The target is a DUF4440 domain-containing protein from Actinomycetes.

Target sequence: MPESSDLDLVLALERELQAPACRSDAARLEELLAPEFTEFGASGQVWSRTEIIAELAGEDEGVIEVHDLEARGVGDDVVLVLWRSRMADRQALRSSLWHREPSGWRLVHHQGTPTG

Starting nanobody, numbered sequentially along its chain: QVQLVETGGGLVQAGGSLRLSCATSGFKSSNPDMGWYRQAPGKERELVASISRDGSTDYADSVKGRFTISRDNAKNTISLEMNSLKPDDTAVYYCNILGPDSLVLSNWGQGTQVTVSS

Here is the predicted structure of the unmutated complex.
Amino acid sequence: MPESSDLDLVLALERELQAPACRSDAARLEELLAPEFTEFGASGQVWSRTEIIAELAGEDEGVIEVHDLEARGVGDDVVLVLWRSRMADRQALRSSLWHREPSGWRLVHHQGTPTG
Amino acid sequence: QVQLVETGGGLVQAGGSLRLSCATSGFKSSNPDMGWYRQAPGKERELVASISRDGSTDYADSVKGRFTISRDNAKNTISLEMNSLKPDDTAVYYCNILGPDSLVLSNWGQGTQVTVSS
């Protein structure tokens, strides 16, 4: 099972992904997103790794608030992250599945569920 | 990139009607879950109507029975028909997806002003 320091590291990576500096940095996104990454967006759209990186490159400025961030080890090399996003008056529940790879932890899947 | 353009606002007398239109582009799905929001001066933006990908609709209590959301997937447009308008409906109206995608954002459009005079 992942150690406490692994959980702290993955939480920091999840927060980094929400930061504008990371979201505008395609090379960093390629380091953090697994090749097979998918997102089931809160809007009901399905996104691949290539699509996410391309969309974030053209993203308008916005601040995603991160609330109630929690990490759970669910396998020897697997961490589940749970949190609540708020952007203006839109909120969603979030889950992220991180996998430990030789190159470091990588995000394999993200899902948002709107709460409204 | 996603773009949202709201039109159809204006000045109307109480009891009047307006039809708002939202042109969408850049969405991967031709049918994302969408909503109409409004923001009056000094108030938070609130969701007033939503339409899911399966066509299911929902409305805020303050507009239920007076507003109708609809969608035309062939034209990539979402509409809000507003009847029996009240001064309290005065606001800038915006369309957007329901909830932000965490790794993909859709920012707000400029909105369209609706002003209802007594």

All structures and effects described here come from comparing computed predictions, not from measurement.

## Step 1: Position 99

Mutating glycine 99 to phenylalanine in the binder's CDR3 is predicted to be beneficial, and this design becomes the running best. The starting nanobody cannot be placed reliably on the target, whereas Phe99 rests against the target's Ala42, Arg90, Pro114 and Gly116. The ring probably supplies an anchor, and replacing glycine may also stiffen the loop.

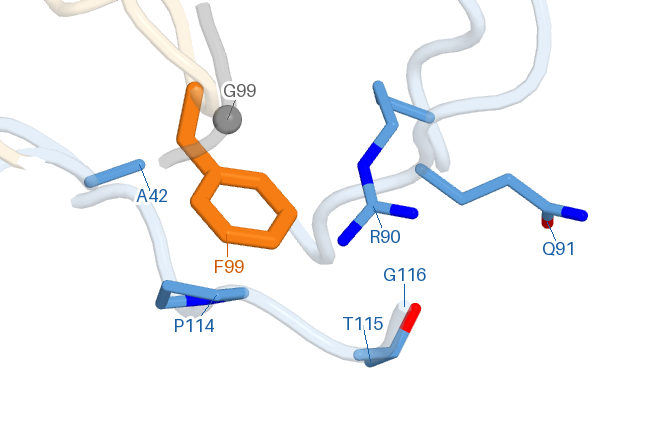
Glycine 99 to phenylalanine near target Ala42, Arg90, Pro114 and Gly116, with the old residue gray, the new one orange and target residues blue. Only one of the repeated predictions is pictured each time, with dashes for its possible hydrogen bonds; the text goes by what most predictions agree on, which may be fewer bonds.

## Step 2: Positions 105 and 106

Leucine 105 to tyrosine, together with serine 106 to asparagine, leaves computed binding about level, so neither is kept. Tyr105 lies against target Ile64, which leucine only grazed, while position 106 holds no lasting contact with either side chain.

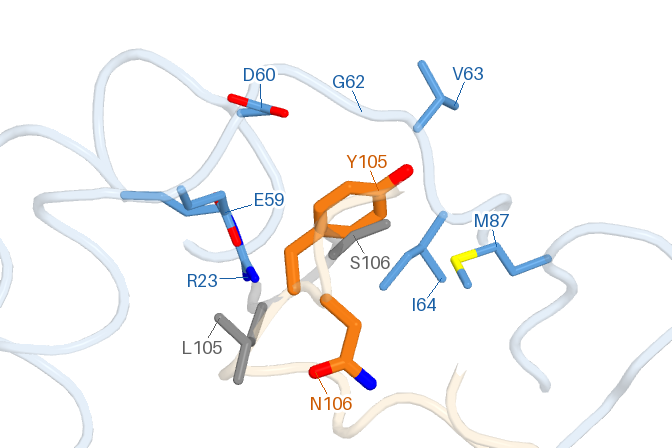
Leucine 105 to tyrosine and serine 106 to asparagine, with target Asp60, Val63 and Ile64.

## Step 3: Position 28

With lysine 28 changed to tyrosine in CDR1, the design is expected to be a weaker binder. Lys28 lies along target Gln45 and Trp47, hydrogen bonds to the Val46 backbone and forms a salt bridge with Glu51. The tyrosine variant has no dependable placement, possibly because it cannot make that charge pair.

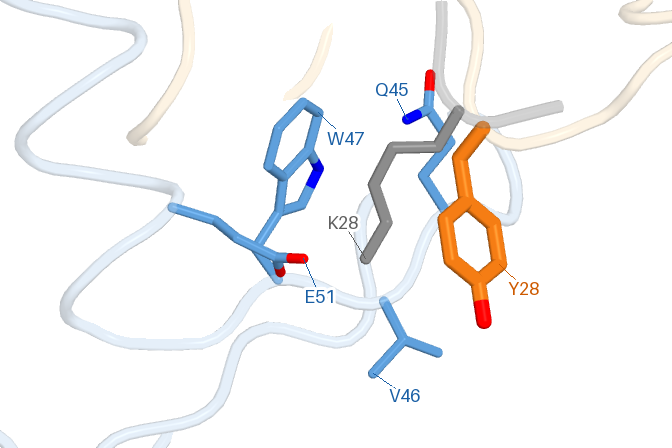
Lysine 28 to tyrosine, with target Gln45, Val46, Trp47 and Glu51.

## Step 4: Position 97

Isoleucine 97 to tyrosine in CDR3 comes out behind in the prediction. Tyrosine keeps the contact with target Ser43 and adds a hydrogen bond to Gln45. However, binder Asp101 loses its own bond to target Gln45 and its packing against Trp47, which may outweigh the additions.

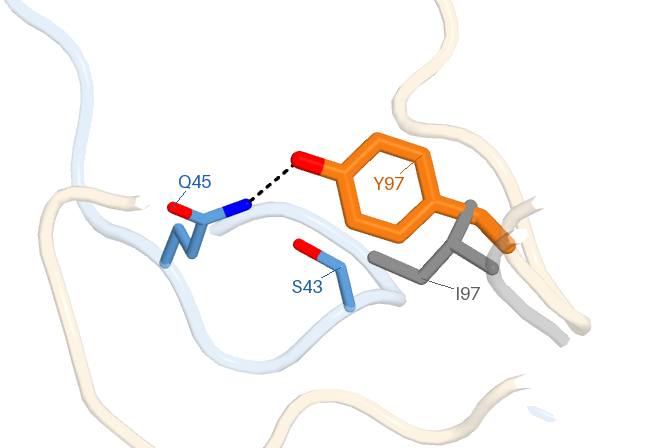
Isoleucine 97 to tyrosine, with target Ser43 and Gln45.

## Step 5: Positions 104 and 105

Valine 104 to tyrosine and leucine 105 to proline together give a large predicted gain, and both enter the running best. The old residues only brushed the target. Tyr104 now lies against target Trp47 and Glu55, with a backbone hydrogen bond to Arg23, while Pro105 meets target Glu55, Leu56 and Asp60. A broad ring beside a rigid proline plausibly fits this surface better, although their contributions cannot be separated.

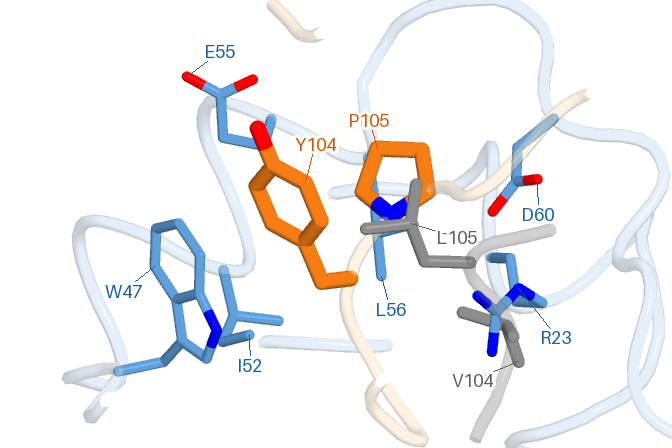
Valine 104 to tyrosine and leucine 105 to proline, with the old binder overlaid on the new pose, near target Arg23, Trp47, Glu55 and Asp60.

## Step 6: Position 98

Computed binding goes down sharply when leucine 98 is mutated to isoleucine. Leucine lightly touches target Met87 and Arg90, and isoleucine reaches only the latter. Binder Tyr37 also stops packing against that arginine, but such small shifts do not explain so large an effect.

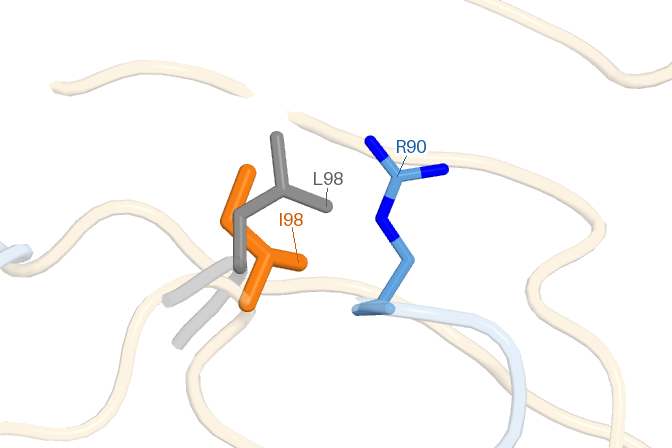
Leucine 98 to isoleucine, with target Arg90.

## Step 7: Position 101

Aspartate 101 to glutamine is predicted to be strongly deleterious. Although close to the like charge of target Glu39, aspartate hydrogen bonds to the target's Ser43, Gln45 and Trp47 and to the backbone of Ala42 and Ser43. With glutamine, no reliable complex emerges, suggesting that a longer, neutral side chain cannot sustain this network.

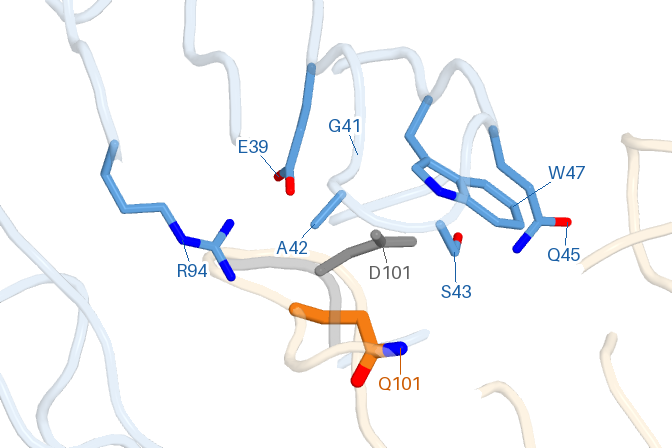
Aspartate 101 to glutamine, with target Glu39, Ala42, Ser43, Gln45 and Trp47.

## Step 8: Position 27

Phenylalanine 27 to tryptophan in CDR1 is predicted to be neutral and is not retained. The larger ring settles against target Gln45 and Trp47, where phenylalanine only skimmed Gln45. Other contacts are both gained and lost, perhaps cancelling any benefit.

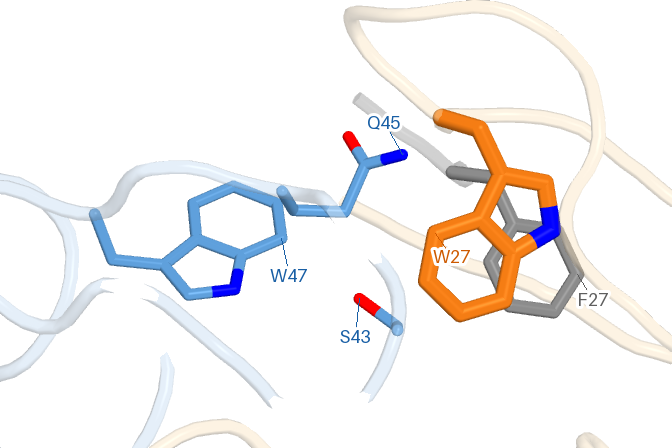
Phenylalanine 27 to tryptophan, with target Ser43, Gln45 and Trp47.

## Step 9: Positions 99 and 104

Combining phenylalanine 99 to glutamate with tyrosine 104 to leucine produces a predicted loss. Glu99 trades packing against target Arg90 and Gln91 for a salt bridge with Arg90, and Leu104 keeps target Trp47 but loses Glu55. The new charge pair apparently fails to compensate for two aromatic rings, though neither mutation can be blamed alone.

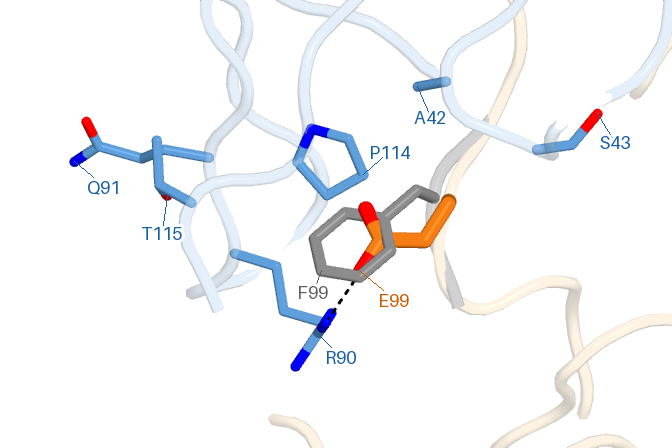
Phenylalanine 99 to glutamate, with target Ala42, Arg90, Gln91 and Pro114.

## Step 10: Position 103

The design carrying leucine 103 to lysine comes out far behind in the prediction. Leucine nestles among target Leu17, Phe37 and Ile52, with its backbone bonded to Glu39. Lysine lies instead against target Trp47 and Glu55, probably because burying a charge in the hydrophobic patch is too costly.

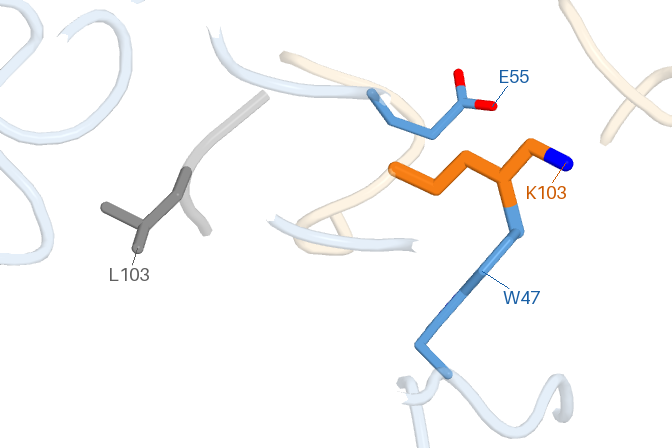
Leucine 103 to lysine, with the old binder overlaid on the new pose, near target Trp47 and Glu55.

## Step 11: Position 101

Aspartate 101 to asparagine brings a large predicted loss. Asparagine touches target Glu39 and Trp47 but makes none of aspartate's hydrogen bonds. Since it matches aspartate in size yet suffers as glutamine does, the carboxylate itself seems to be what matters.

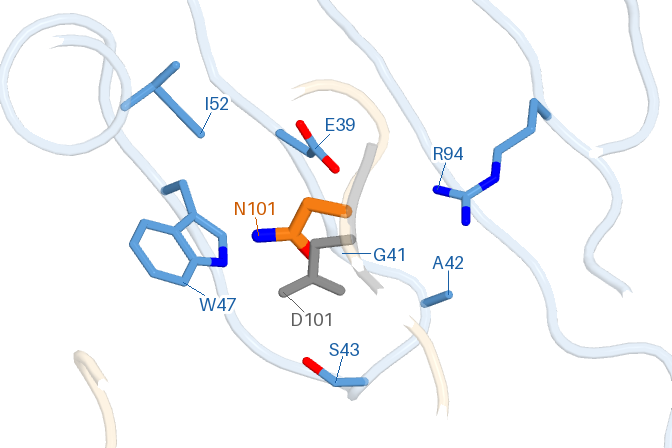
Aspartate 101 to asparagine, with target Glu39, Ala42, Ser43 and Trp47.

## Step 12: Position 100

On mutating proline 100 to lysine, computed binding goes up, and Lys100 joins the running best. Lysine preserves the contacts with target Ile64 and Met87 and the backbone bond to Arg94, but loses Val63, so local contacts do not explain the gain. Releasing proline's constraint may let the binder resettle, since its Val2 now meets target Trp47 and its Phe27 meets target Gln45.

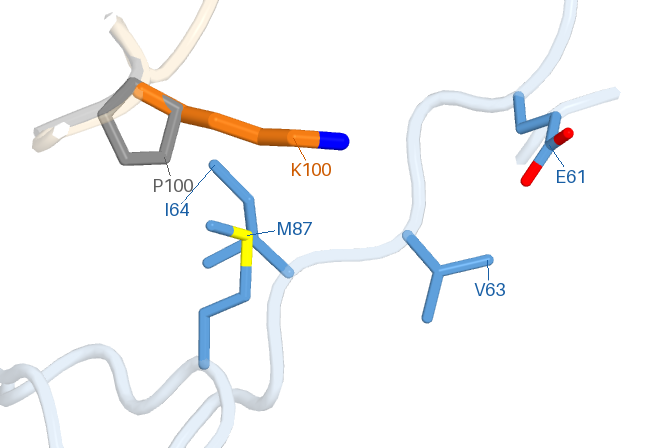
Proline 100 to lysine, with target Glu61, Val63, Ile64 and Met87.

## Step 13: Position 26

Glycine 26 to arginine in CDR1 is expected to make a weaker binder. Glycine just reaches target Trp47, whereas arginine finds no stable partner. Binder Arg53 also loses its hydrogen bond to the target's Ser43 backbone, but the cause of the decline remains unclear.

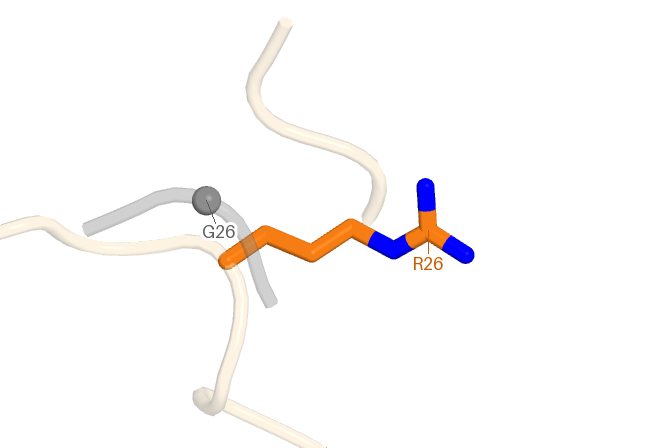
Glycine 26 to arginine, with no target residue near enough to draw.

## Step 14: Position 97

Isoleucine 97 to leucine finishes about even in the prediction, so isoleucine stays. Leucine sits more closely against target Ser43, but binder Pro32 and Arg53 lose their contacts with that residue, which may amount to an even exchange.

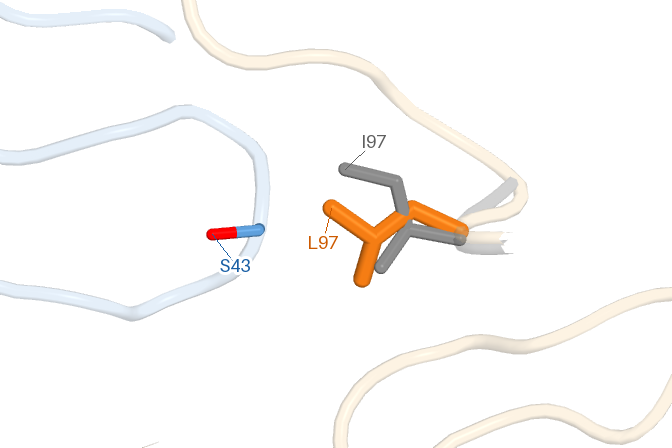
Isoleucine 97 to leucine, with target Ser43.

## Step 15: Position 106

Changing serine 106 to threonine makes little predicted difference and is not carried forward. Serine has only a glancing contact with target Asp60, and threonine has none that persists, consistent with a peripheral position.

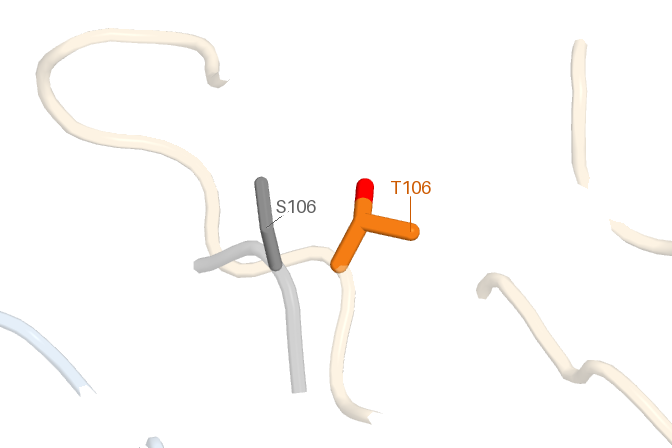
Serine 106 to threonine, with no target residue near enough to draw.

## Step 16: Position 107

Asparagine 107 to histidine, at the end of CDR3, is predicted to be deleterious. Asparagine hydrogen bonds to the backbone of target Gly58 and Asp60 and rests against Glu59 and Asp60. Histidine only packs against Gly58, its ring presumably unable to reproduce the amide's bonding geometry.

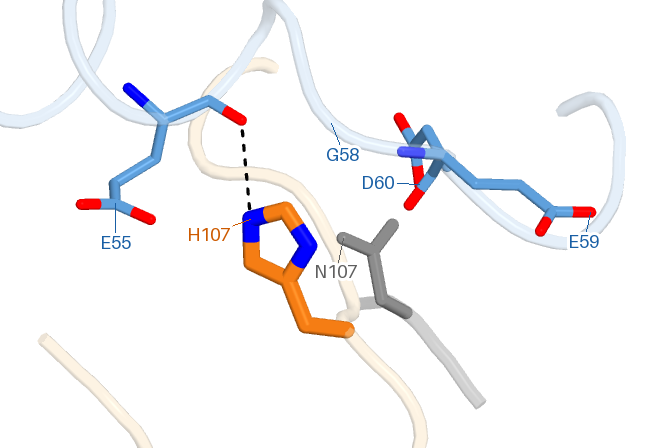
Asparagine 107 to histidine, with target Gly58, Glu59 and Asp60.

## Step 17: Position 107

When asparagine 107 is mutated to threonine, computed binding again goes down. Threonine touches target Glu59 but makes neither hydrogen bond, and binder Trp108 loses its backbone bond to target Asp60. Both substitutions thus point to the amide as the feature holding this target loop.

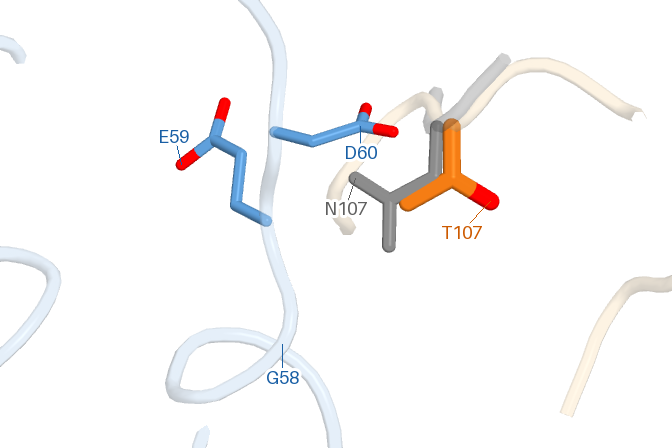
Asparagine 107 to threonine, with target Gly58, Glu59 and Asp60.

## Step 18: Position 32

Proline 32 to glutamate in CDR1 is expected to give a much weaker binder. Proline rests against target Ser43, and the glutamate variant cannot be positioned with confidence. Lost loop rigidity or an added charge near the site occupied by binder Asp101 could be responsible.

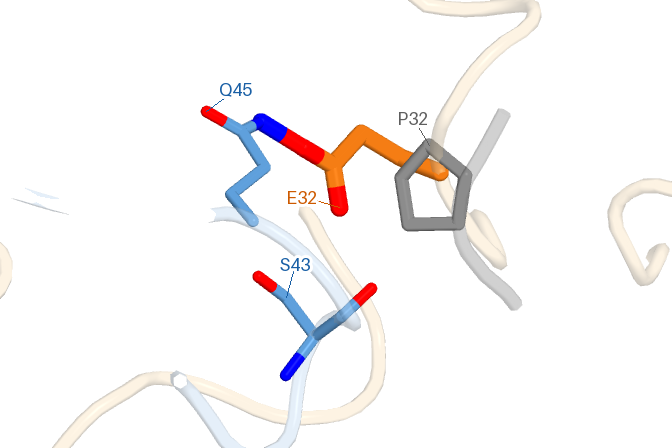
Proline 32 to glutamate, with target Ser43 and Gln45.

## The resulting design

The overall best design carries Phe99, Lys100, Tyr104 and Pro105. Its interface is modelled with confidence, and it is expected to be a far stronger binder than the starting nanobody.

Its sequence is: QVQLVETGGGLVQAGGSLRLSCATSGFKSSNPDMGWYRQAPGKERELVASISRDGSTDYADSVKGRFTISRDNAKNTISLEMNSLKPDDTAVYYCNILFKDSLYPSNWGQGTQVTVSS

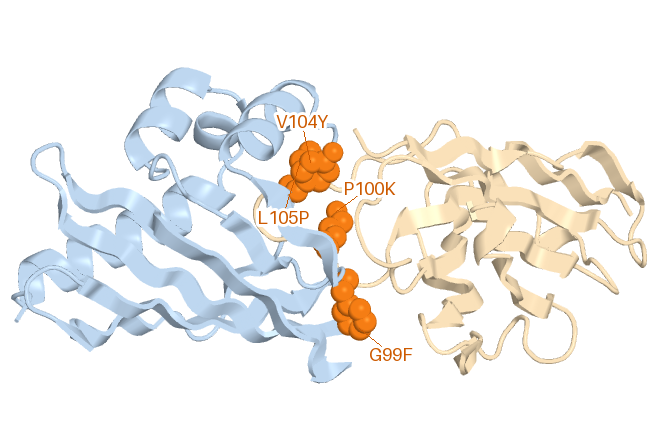
The whole final complex, with the target pale blue, the binder pale orange and side chains that differ from the start as orange spheres.

The predictions favor an interface carried mainly by CDR3. Its packing comes from an aromatic ring at 99 against target Ala42, Arg90 and Pro114, a hydrophobic residue at 103 among target Leu17, Phe37 and Ile52, and a tyrosine and proline pair at 104 and 105 around target Glu55. Its polar anchors are aspartate at 101, bonded around target Ser43, and asparagine at 107, bonded to the backbone of target Gly58 and Asp60. Lysine is preferred to proline at 100, and leucine to isoleucine at 98. In CDR1, the predictions favor keeping Lys28 opposite target Glu51 and Pro32 against target Ser43.

They disfavor a neutral amide at binder position 101, tyrosine at 28 or 97, and the charged residues tried at 26, 32 and 103. Extra bulk at 27 or 106 brings no predicted benefit, and even conservative exchanges can be costly at the center of CDR3.